# Design review: a nanobody against a DUF493 domain-containing protein

The target is a DUF493 domain-containing protein from Lentisphaerota. Residues are numbered sequentially along each chain as shown.

Target sequence: MVHQPHNEQQLQFPLLWHGRLLTVAPGDDVAAAVEGIYGGMQLADGVIKRGRSSSGGKYQSWELHAQLPDRATMLALFAALEAIPGVKMLL

Starting nanobody, the first parent sequence: EVQLVESGGGLVQTGGSLRLSCTASGSTISSNAMGWYRQVPGTQYELVAGILRSGRITYEDSVKGRFTISRDNAKNTLYLQMNSLKPEDTGMYYCAGKFLFLPGASWGQGTQVTVSS

All structures and binding effects described here are computed estimates, not measurements, and would need experimental confirmation.

## Round 1: R53K + R56H

Both positions sit in the binder's CDR2. In the parent sequence, R53 lies against the target's F78 and its backbone hydrogen-bonds to E82. The side chain of R56 hydrogen-bonds to the backbone of E82.

If we introduce R53K + R56H, what we should see, by prediction, is looser binding. The parent sequence stays as it is. The model does not place the new side chains reliably, so their contacts are unknown. A plausible reason is that neither lysine nor histidine matches arginine's broad, charged head group, which can form several hydrogen bonds.

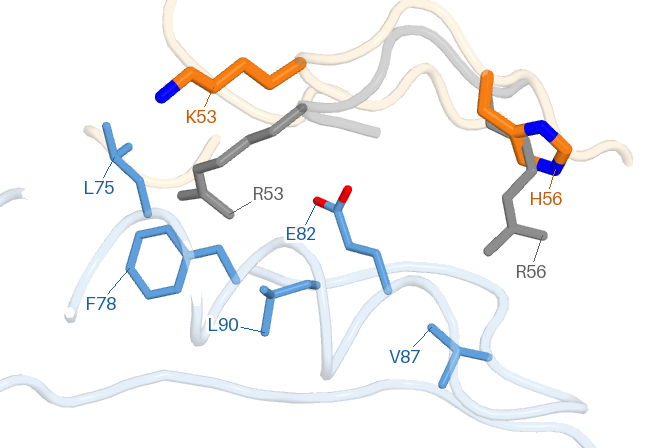
R53K + R56H, modelled on the parent's pose, near target residues F78, E82 and V87, with old side chains gray, new ones orange and target residues blue. Only one of the repeated predictions is pictured each time, with dashes for its possible hydrogen bonds; only those that persist from model to model count as bonds in the text.

## Round 2: G26N + G97W + K98M

G26, in CDR1, grazes the target's N7. In CDR3, G97 lightly meets L91, while K98 lies against L91 and its side chain hydrogen-bonds to the backbone of H18.

With G26N + G97W + K98M in place, the target is predicted to be engaged worse than by the parent sequence, which carries on unchanged. The variant's contacts cannot be read with confidence. One possibility is crowding: tryptophan is the largest side chain, and at 97 it replaces no side chain at all.

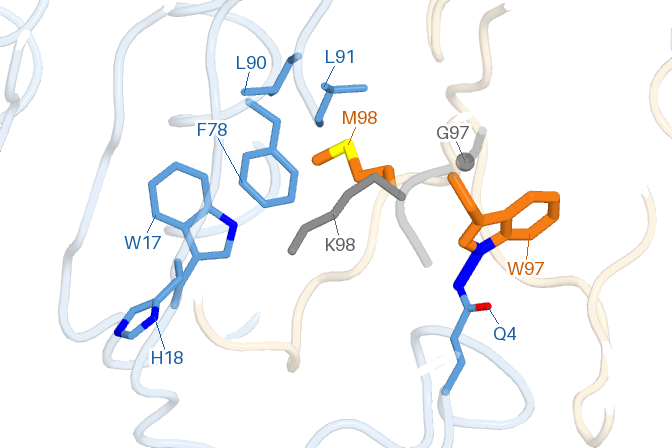
G97W and K98M beside target residues H18, F78, L90 and L91.

## Round 3: A33H + G35I + K98W

A33 and G35 are CDR1 residues with only slight contact: A33 with the target's M89, L90 and L91, and G35 with M89. K98 still has its hydrogen bond to the backbone of H18 and its contact with L91.

With A33H + G35I + K98W, predicted binding comes out weaker than for the parent sequence, so none of the three is kept. No dependable new contacts emerge. All three side chains grow, and the added bulk may not fit a surface that already sits close to the target.

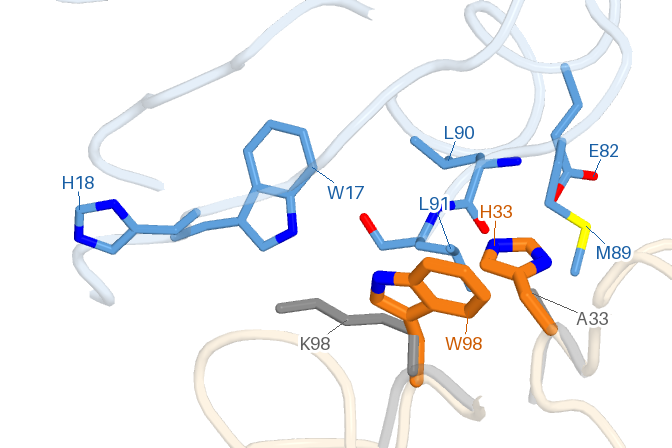
A33H and K98W, modelled on the parent's pose, near target residues H18, M89, L90 and L91.

## Round 4: R56M + T58V + P103A

R56 offers its side-chain hydrogen bond to the backbone of E82. T58, also in CDR2, rests on the target's K88, and P103 in CDR3 lightly touches H18.

For R56M + T58V + P103A, predicted binding deteriorates versus the parent sequence, which remains the reference. The new contacts are unresolved. Methionine has no group that could replace arginine's hydrogen bond, which may account for part of the loss. The result does not show what P103A does alone.

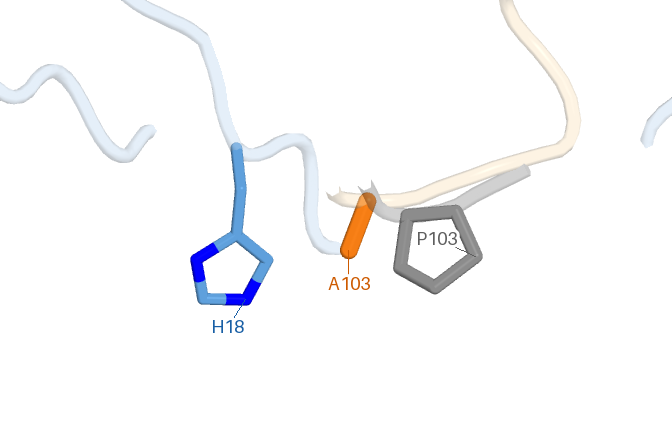
P103A, modelled on the parent's pose, beside target residue H18.

## Round 5: G35F + I51L + L52S

G35 and I51 both make slight contact with the target's M89. L52 does more, lying across E82, K88 and M89 from CDR2.

Entry for the G35F + I51L + L52S variant of this binder. Predicted verdict: impaired binder. The parent sequence is retained. The substituted residues have no trustworthy placement. Serine is smaller and more polar than leucine, so a likely cost is the loss of nonpolar surface over M89, though the large ring at 35 may also contribute.

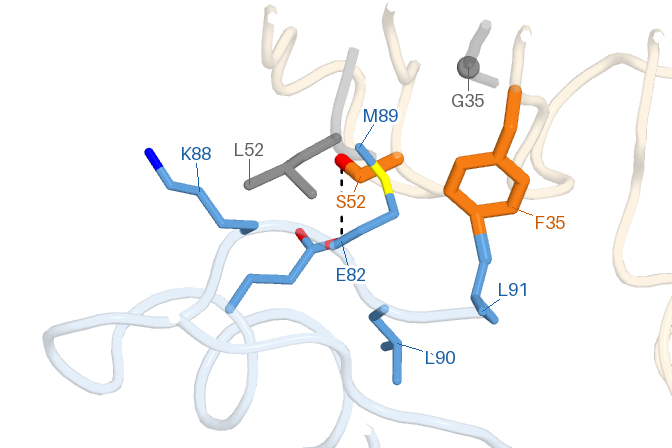
G35F and L52S near target residues E82, K88 and M89.

## Round 6: G35N + R53K + K98L

This set combines three positions already described: G35 beside M89, R53 against F78 with its backbone bonded to E82, and K98 bonded to the backbone of H18 while touching L91.

G35N + R53K + K98L likely makes the binder, relative to the parent sequence, a looser binder, and the parent sequence does not move. The model leaves the new contacts undefined. Asparagine brings polar bulk next to M89, a nonpolar residue, which may be unfavorable. K98L cannot be judged separately here.

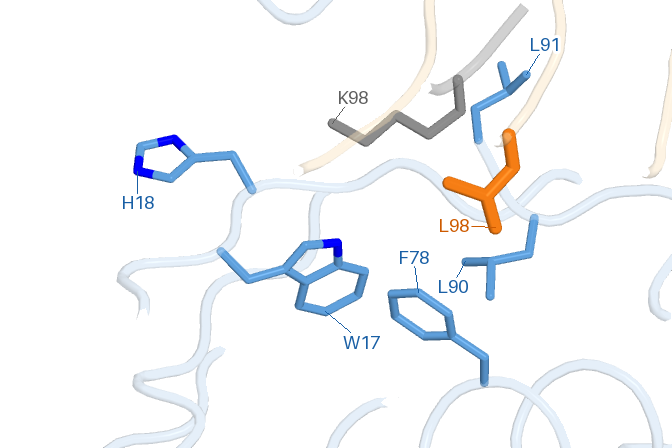
K98L near target residues H18, F78, L90 and L91.

## Round 7: T58R + G97R

T58 rests on the target's K88, and G97 lightly meets L91. Both substitutions introduce a long, positively charged side chain.

If we introduce T58R + G97R, the predicted result is looser binding, and the parent sequence is kept. There is no reliable view of where either arginine goes. At 97, a bulky charged group replaces glycine beside nonpolar L91, which looks like a poor match in both size and polarity.

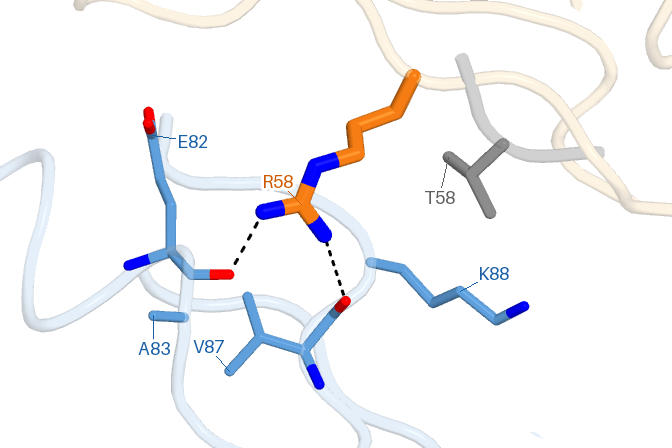
T58R near target residues E82, V87 and K88.

## Round 8: K98L + F101Y

K98 keeps its usual contacts, the bond to the backbone of H18 and the touch on L91. F101, further along CDR3, makes slight contact with the target's Q9 and L11.

With K98L + F101Y in place, the target is predicted to be engaged worse than by the parent sequence, which is again retained. The variant's contacts are uncertain and do not explain the result. Tyrosine keeps phenylalanine's aromatic bulk and adds a hydroxyl, so the change at 101 is chemically modest.

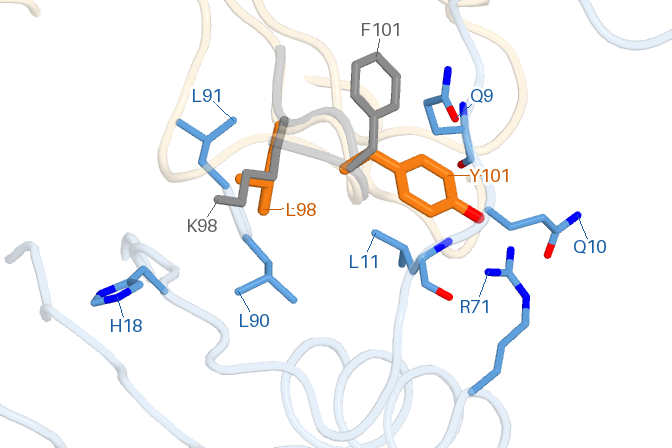
K98L and F101Y, modelled on the parent's pose, near target residues Q9, L11, H18 and L91.

## Round 9: G35I + L52A + P103Y

G35 sits by M89, L52 covers E82, K88 and M89, and P103 brushes H18.

With G35I + L52A + P103Y, computed binding comes out weaker than for the parent sequence, which stays in place. The new side chains are not confidently positioned. Alanine is much smaller than leucine, so it probably covers less of the target around M89. The bulkier residues at 35 and 103 could also be at fault.

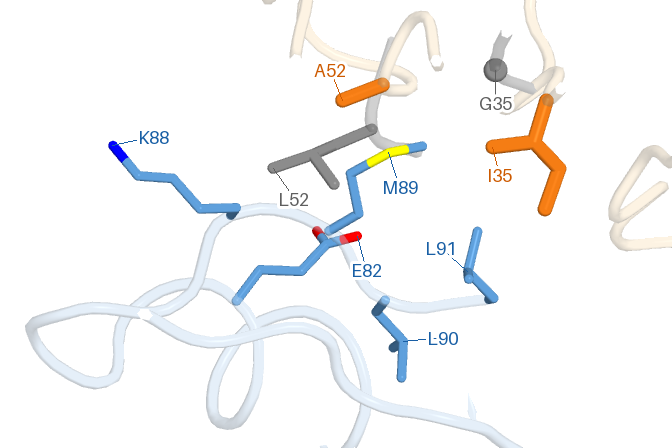
G35I and L52A near target residues E82, K88 and M89.

## Round 10: G35L + T58V

The pair returns to G35, next to M89, and T58, resting on K88.

For G35L + T58V, predicted binding deteriorates versus the parent sequence, so neither substitution is carried forward. The contacts after the change remain unclear. Leucine would be a fair chemical match for M89, which suggests that the trouble at 35 is space rather than polarity. The loss of threonine's hydroxyl at 58 may matter too.

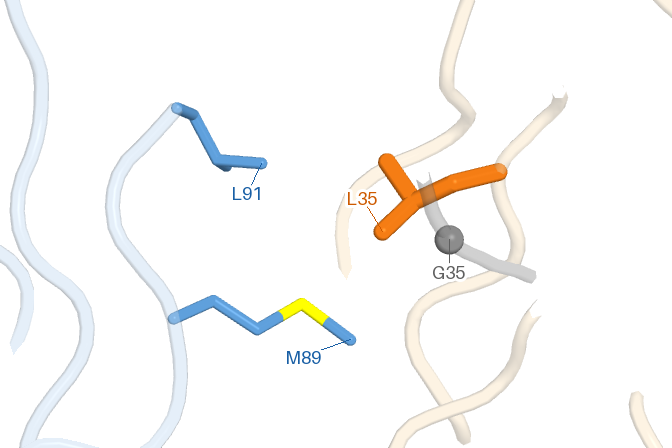
G35L near target residues M89 and L91.

## Round 11: I51L + L52V + L100F

I51 lightly touches M89, L52 lies over E82, K88 and M89, and L100 in CDR3 sits against the target's F78.

Entry for the I51L + L52V + L100F variant of this binder. Predicted verdict: impaired binder. The parent sequence persists. No new contacts can be trusted. Valine is nonpolar like leucine but shorter, so lost reach at 52 is one candidate. The larger phenylalanine at 100 is another, and the round cannot separate them.

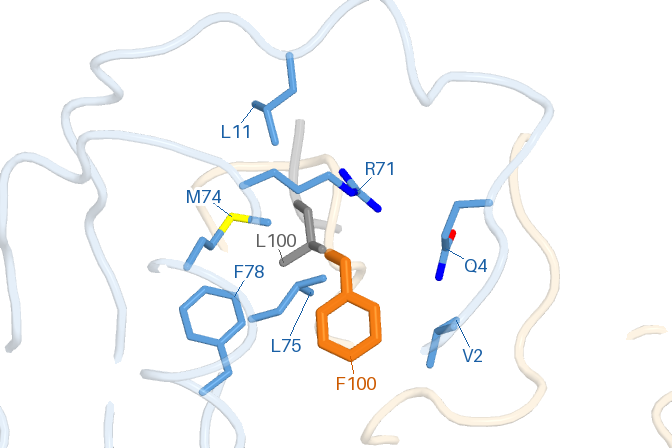
L100F near target residues R71, M74, L75 and F78.

## Round 12: K98L + F101Q

K98 gives up a side-chain bond to the backbone of H18 along with its contact on L91. F101 gives up its slight touch on Q9 and L11.

K98L + F101Q likely makes the binder, relative to the parent sequence, a tighter binder. Both substitutions are carried forward. L98 now lies against F78 and L91, and Q101 against Q9. L47 gains M89, E60 loses Y59, and K64 comes near like-charged K88. Leucine suits the nonpolar F78 and L91. Since K98L + F101Y was predicted to lose against the same parent, glutamine appears to serve better than tyrosine at 101 when leucine is at 98.

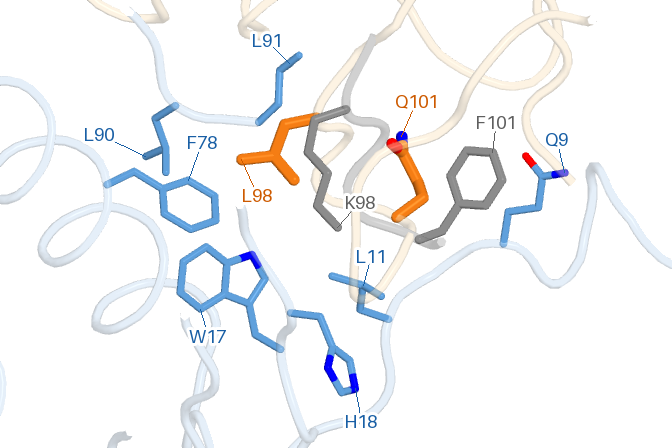
K98L and F101Q near target residues Q9, F78, L90 and L91.

## Round 13: I57L + Q101S

I57, in CDR2, has no steady contact with the target. Q101 lies against Q9.

If we introduce I57L + Q101S, what we should see, by prediction, is steady binding. The parent sequence keeps I57 and Q101. L57 still makes no steady contact, while S101 shifts from Q9 to the neighboring E8. One small polar contact replaces another, which fits a neutral outcome.

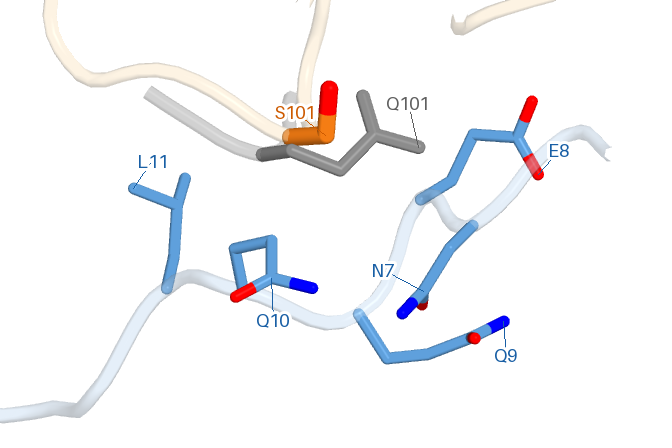
Q101S near target residues E8, Q9 and Q10.

## Round 14: R53Y + R56I

R53 lies against F78 and bonds through its backbone to E82. The R56 side chain now hydrogen-bonds to the backbone of both E82 and V87.

With R53Y + R56I in place, the target is predicted to be engaged worse than by the parent sequence, which is kept. The replacements have no dependable placement. Isoleucine's side chain cannot form hydrogen bonds, so losing those made by R56 is a likely contributor.

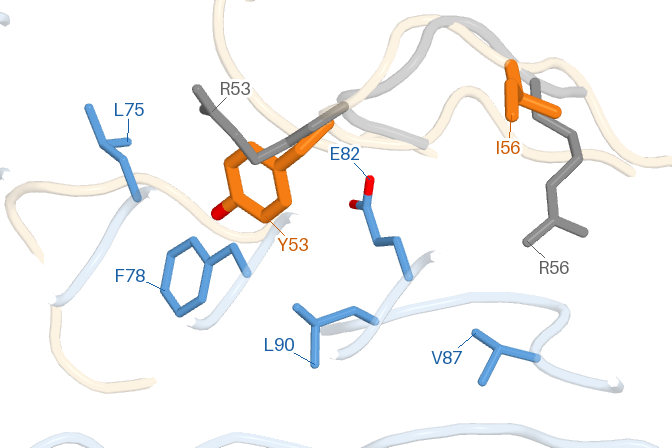
R53Y and R56I near target residues F78, E82 and V87.

## Round 15: L100A + Q101S + P103A

L100 lies against R71, M74, L75 and F78. Q101 touches Q9, and P103 shares a backbone-to-backbone hydrogen bond with H18.

With L100A + Q101S + P103A, predicted binding comes out far stronger than for the parent sequence, and all three are carried forward. A100 only skims its old neighbors, S101 meets E8, and A103 settles against L11 and L15. W107 gains L91. L52 loses K88, the backbone bond from S54 to E82 disappears, and K64 is no longer close to K88. Small, nonpolar alanine plausibly suits L11 and L15, but the credit belongs to the set.

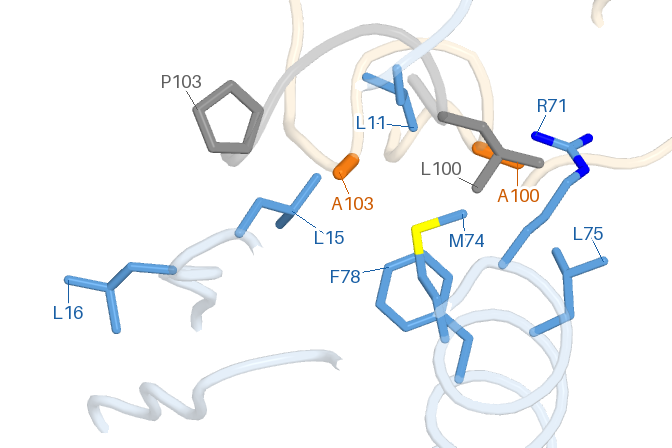
L100A and P103A near target residues L11, L15, L75 and F78.

## Round 16: A100L + A103P + G104S

Two substitutions restore earlier residues, while S101 stays. A100 skims L11, R71, M74, L75 and F78; A103 lies against L11 and L15; G104 has no steady target contact.

For A100L + A103P + G104S, predicted binding deteriorates sharply versus the parent sequence, which is retained. L100 regains R71, L75 and F78, and P103 regains its backbone bond with H18, but the contact with L11 and L15 goes. S104 grazes H18. L52 and S54 recover contacts with K88 and E82, while T58 loses a hydrogen bond to the backbone of K88. Losing the nonpolar contact at 103 may outweigh these gains, although G104S clouds the comparison.

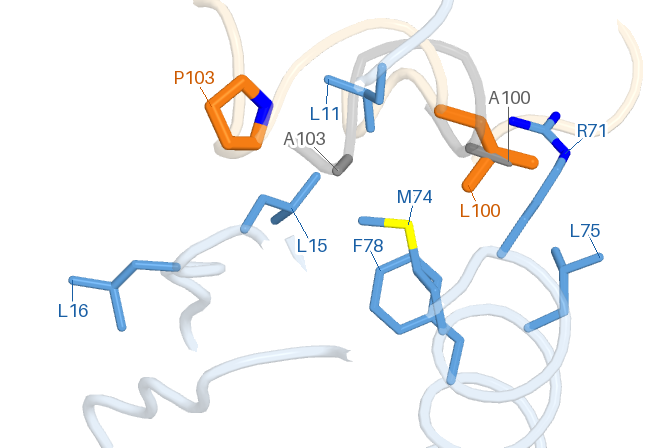
A100L and A103P near target residues L11, L15, L75 and F78.

## Round 17: I57L + A100V + G104R

I57 and G104 have no steady target contact, and A100 only skims the surface around L75 and F78.

Entry for the I57L + A100V + G104R variant of this binder. Predicted verdict: improved binder. All three join the parent sequence. V100 now rests against L75 and F78, while L57 and R104 still lack steady contact. D61 loses a salt bridge with K58, and A96 and W107 lose L91. Valine's extra nonpolar surface over alanine may explain the gain, though the other two substitutions cannot be excluded.

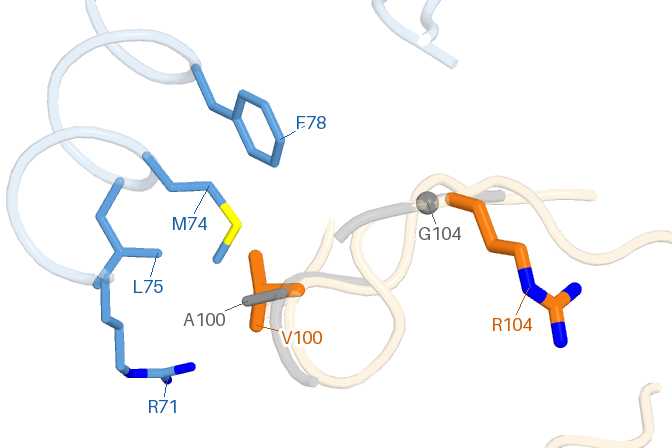
A100V and G104R near target residues R71, L75 and F78.

## Round 18: T58D + G97Q + L98I

T58 rests on K88 and its side chain hydrogen-bonds to that residue's backbone. G97 slightly touches L91, and L98 lies against F78, L90 and L91.

T58D + G97Q + L98I likely makes the binder, relative to the parent sequence, a much looser binder, so the parent sequence stands. The new contacts are not resolved. Glutamine puts polar bulk in place of glycine beside L91, a plausible problem. Aspartate's charge is opposite to that of K88, so simple charge matching does not account for the loss.

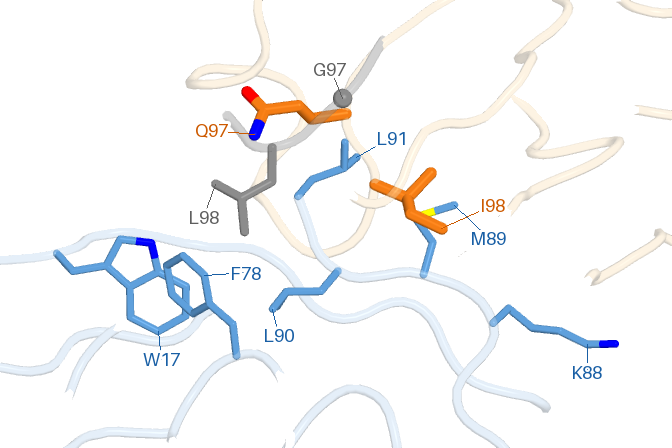
G97Q and L98I, modelled on the parent's pose, near target residues F78, L90 and L91.

## The final design

The best design overall is the one from round 17, predicted to bind far better than the starting nanobody. It differs by I57L, K98L, L100V, F101S, P103A and G104R.

Final sequence: EVQLVESGGGLVQTGGSLRLSCTASGSTISSNAMGWYRQVPGTQYELVAGILRSGRLTYEDSVKGRFTISRDNAKNTLYLQMNSLKPEDTGMYYCAGLFVSLARASWGQGTQVTVSS

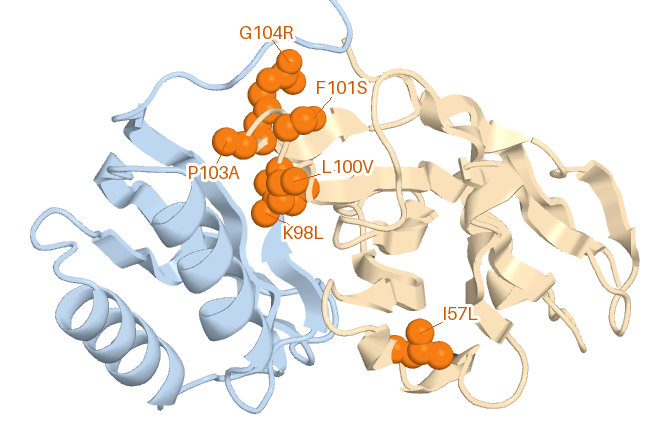
The whole final complex, with the target pale blue, the binder pale orange, and the side chains that differ from the start shown as orange spheres.

## What this target wants from a binder

The predictions favor a nonpolar CDR3 against the target's nonpolar surface. Position 98 wants leucine, facing F78, L90 and L91, though it was predicted to help only alongside the right partners. Position 100 favors a modest nonpolar side chain: valine beside L75 and F78 is in the best design, and the sets that put leucine or phenylalanine there fared worse. Position 103 favors alanine against L11 and L15, again judged only in combination. Position 101 tolerates small or polar residues.

CDR2 supplies the polar grip. Keep R56, whose side chain bonds to the backbone of E82 and V87, and R53, whose backbone bonds to E82. Keep T58 at K88 and full-length L52 over E82 and M89; every set that changed any of these four was predicted to bind worse. In the framework, E46 bonds to S55, Q44 meets R52 and S53, and Y37 and L47 add contact around L22.

Avoid adding side chains at G35 or G97, where every set tried was predicted to lose, whether the new residue was polar or nonpolar. And do not simply count contacts: leucine at 100 touches more of the target than alanine, yet the set that restored it was predicted to be far weaker.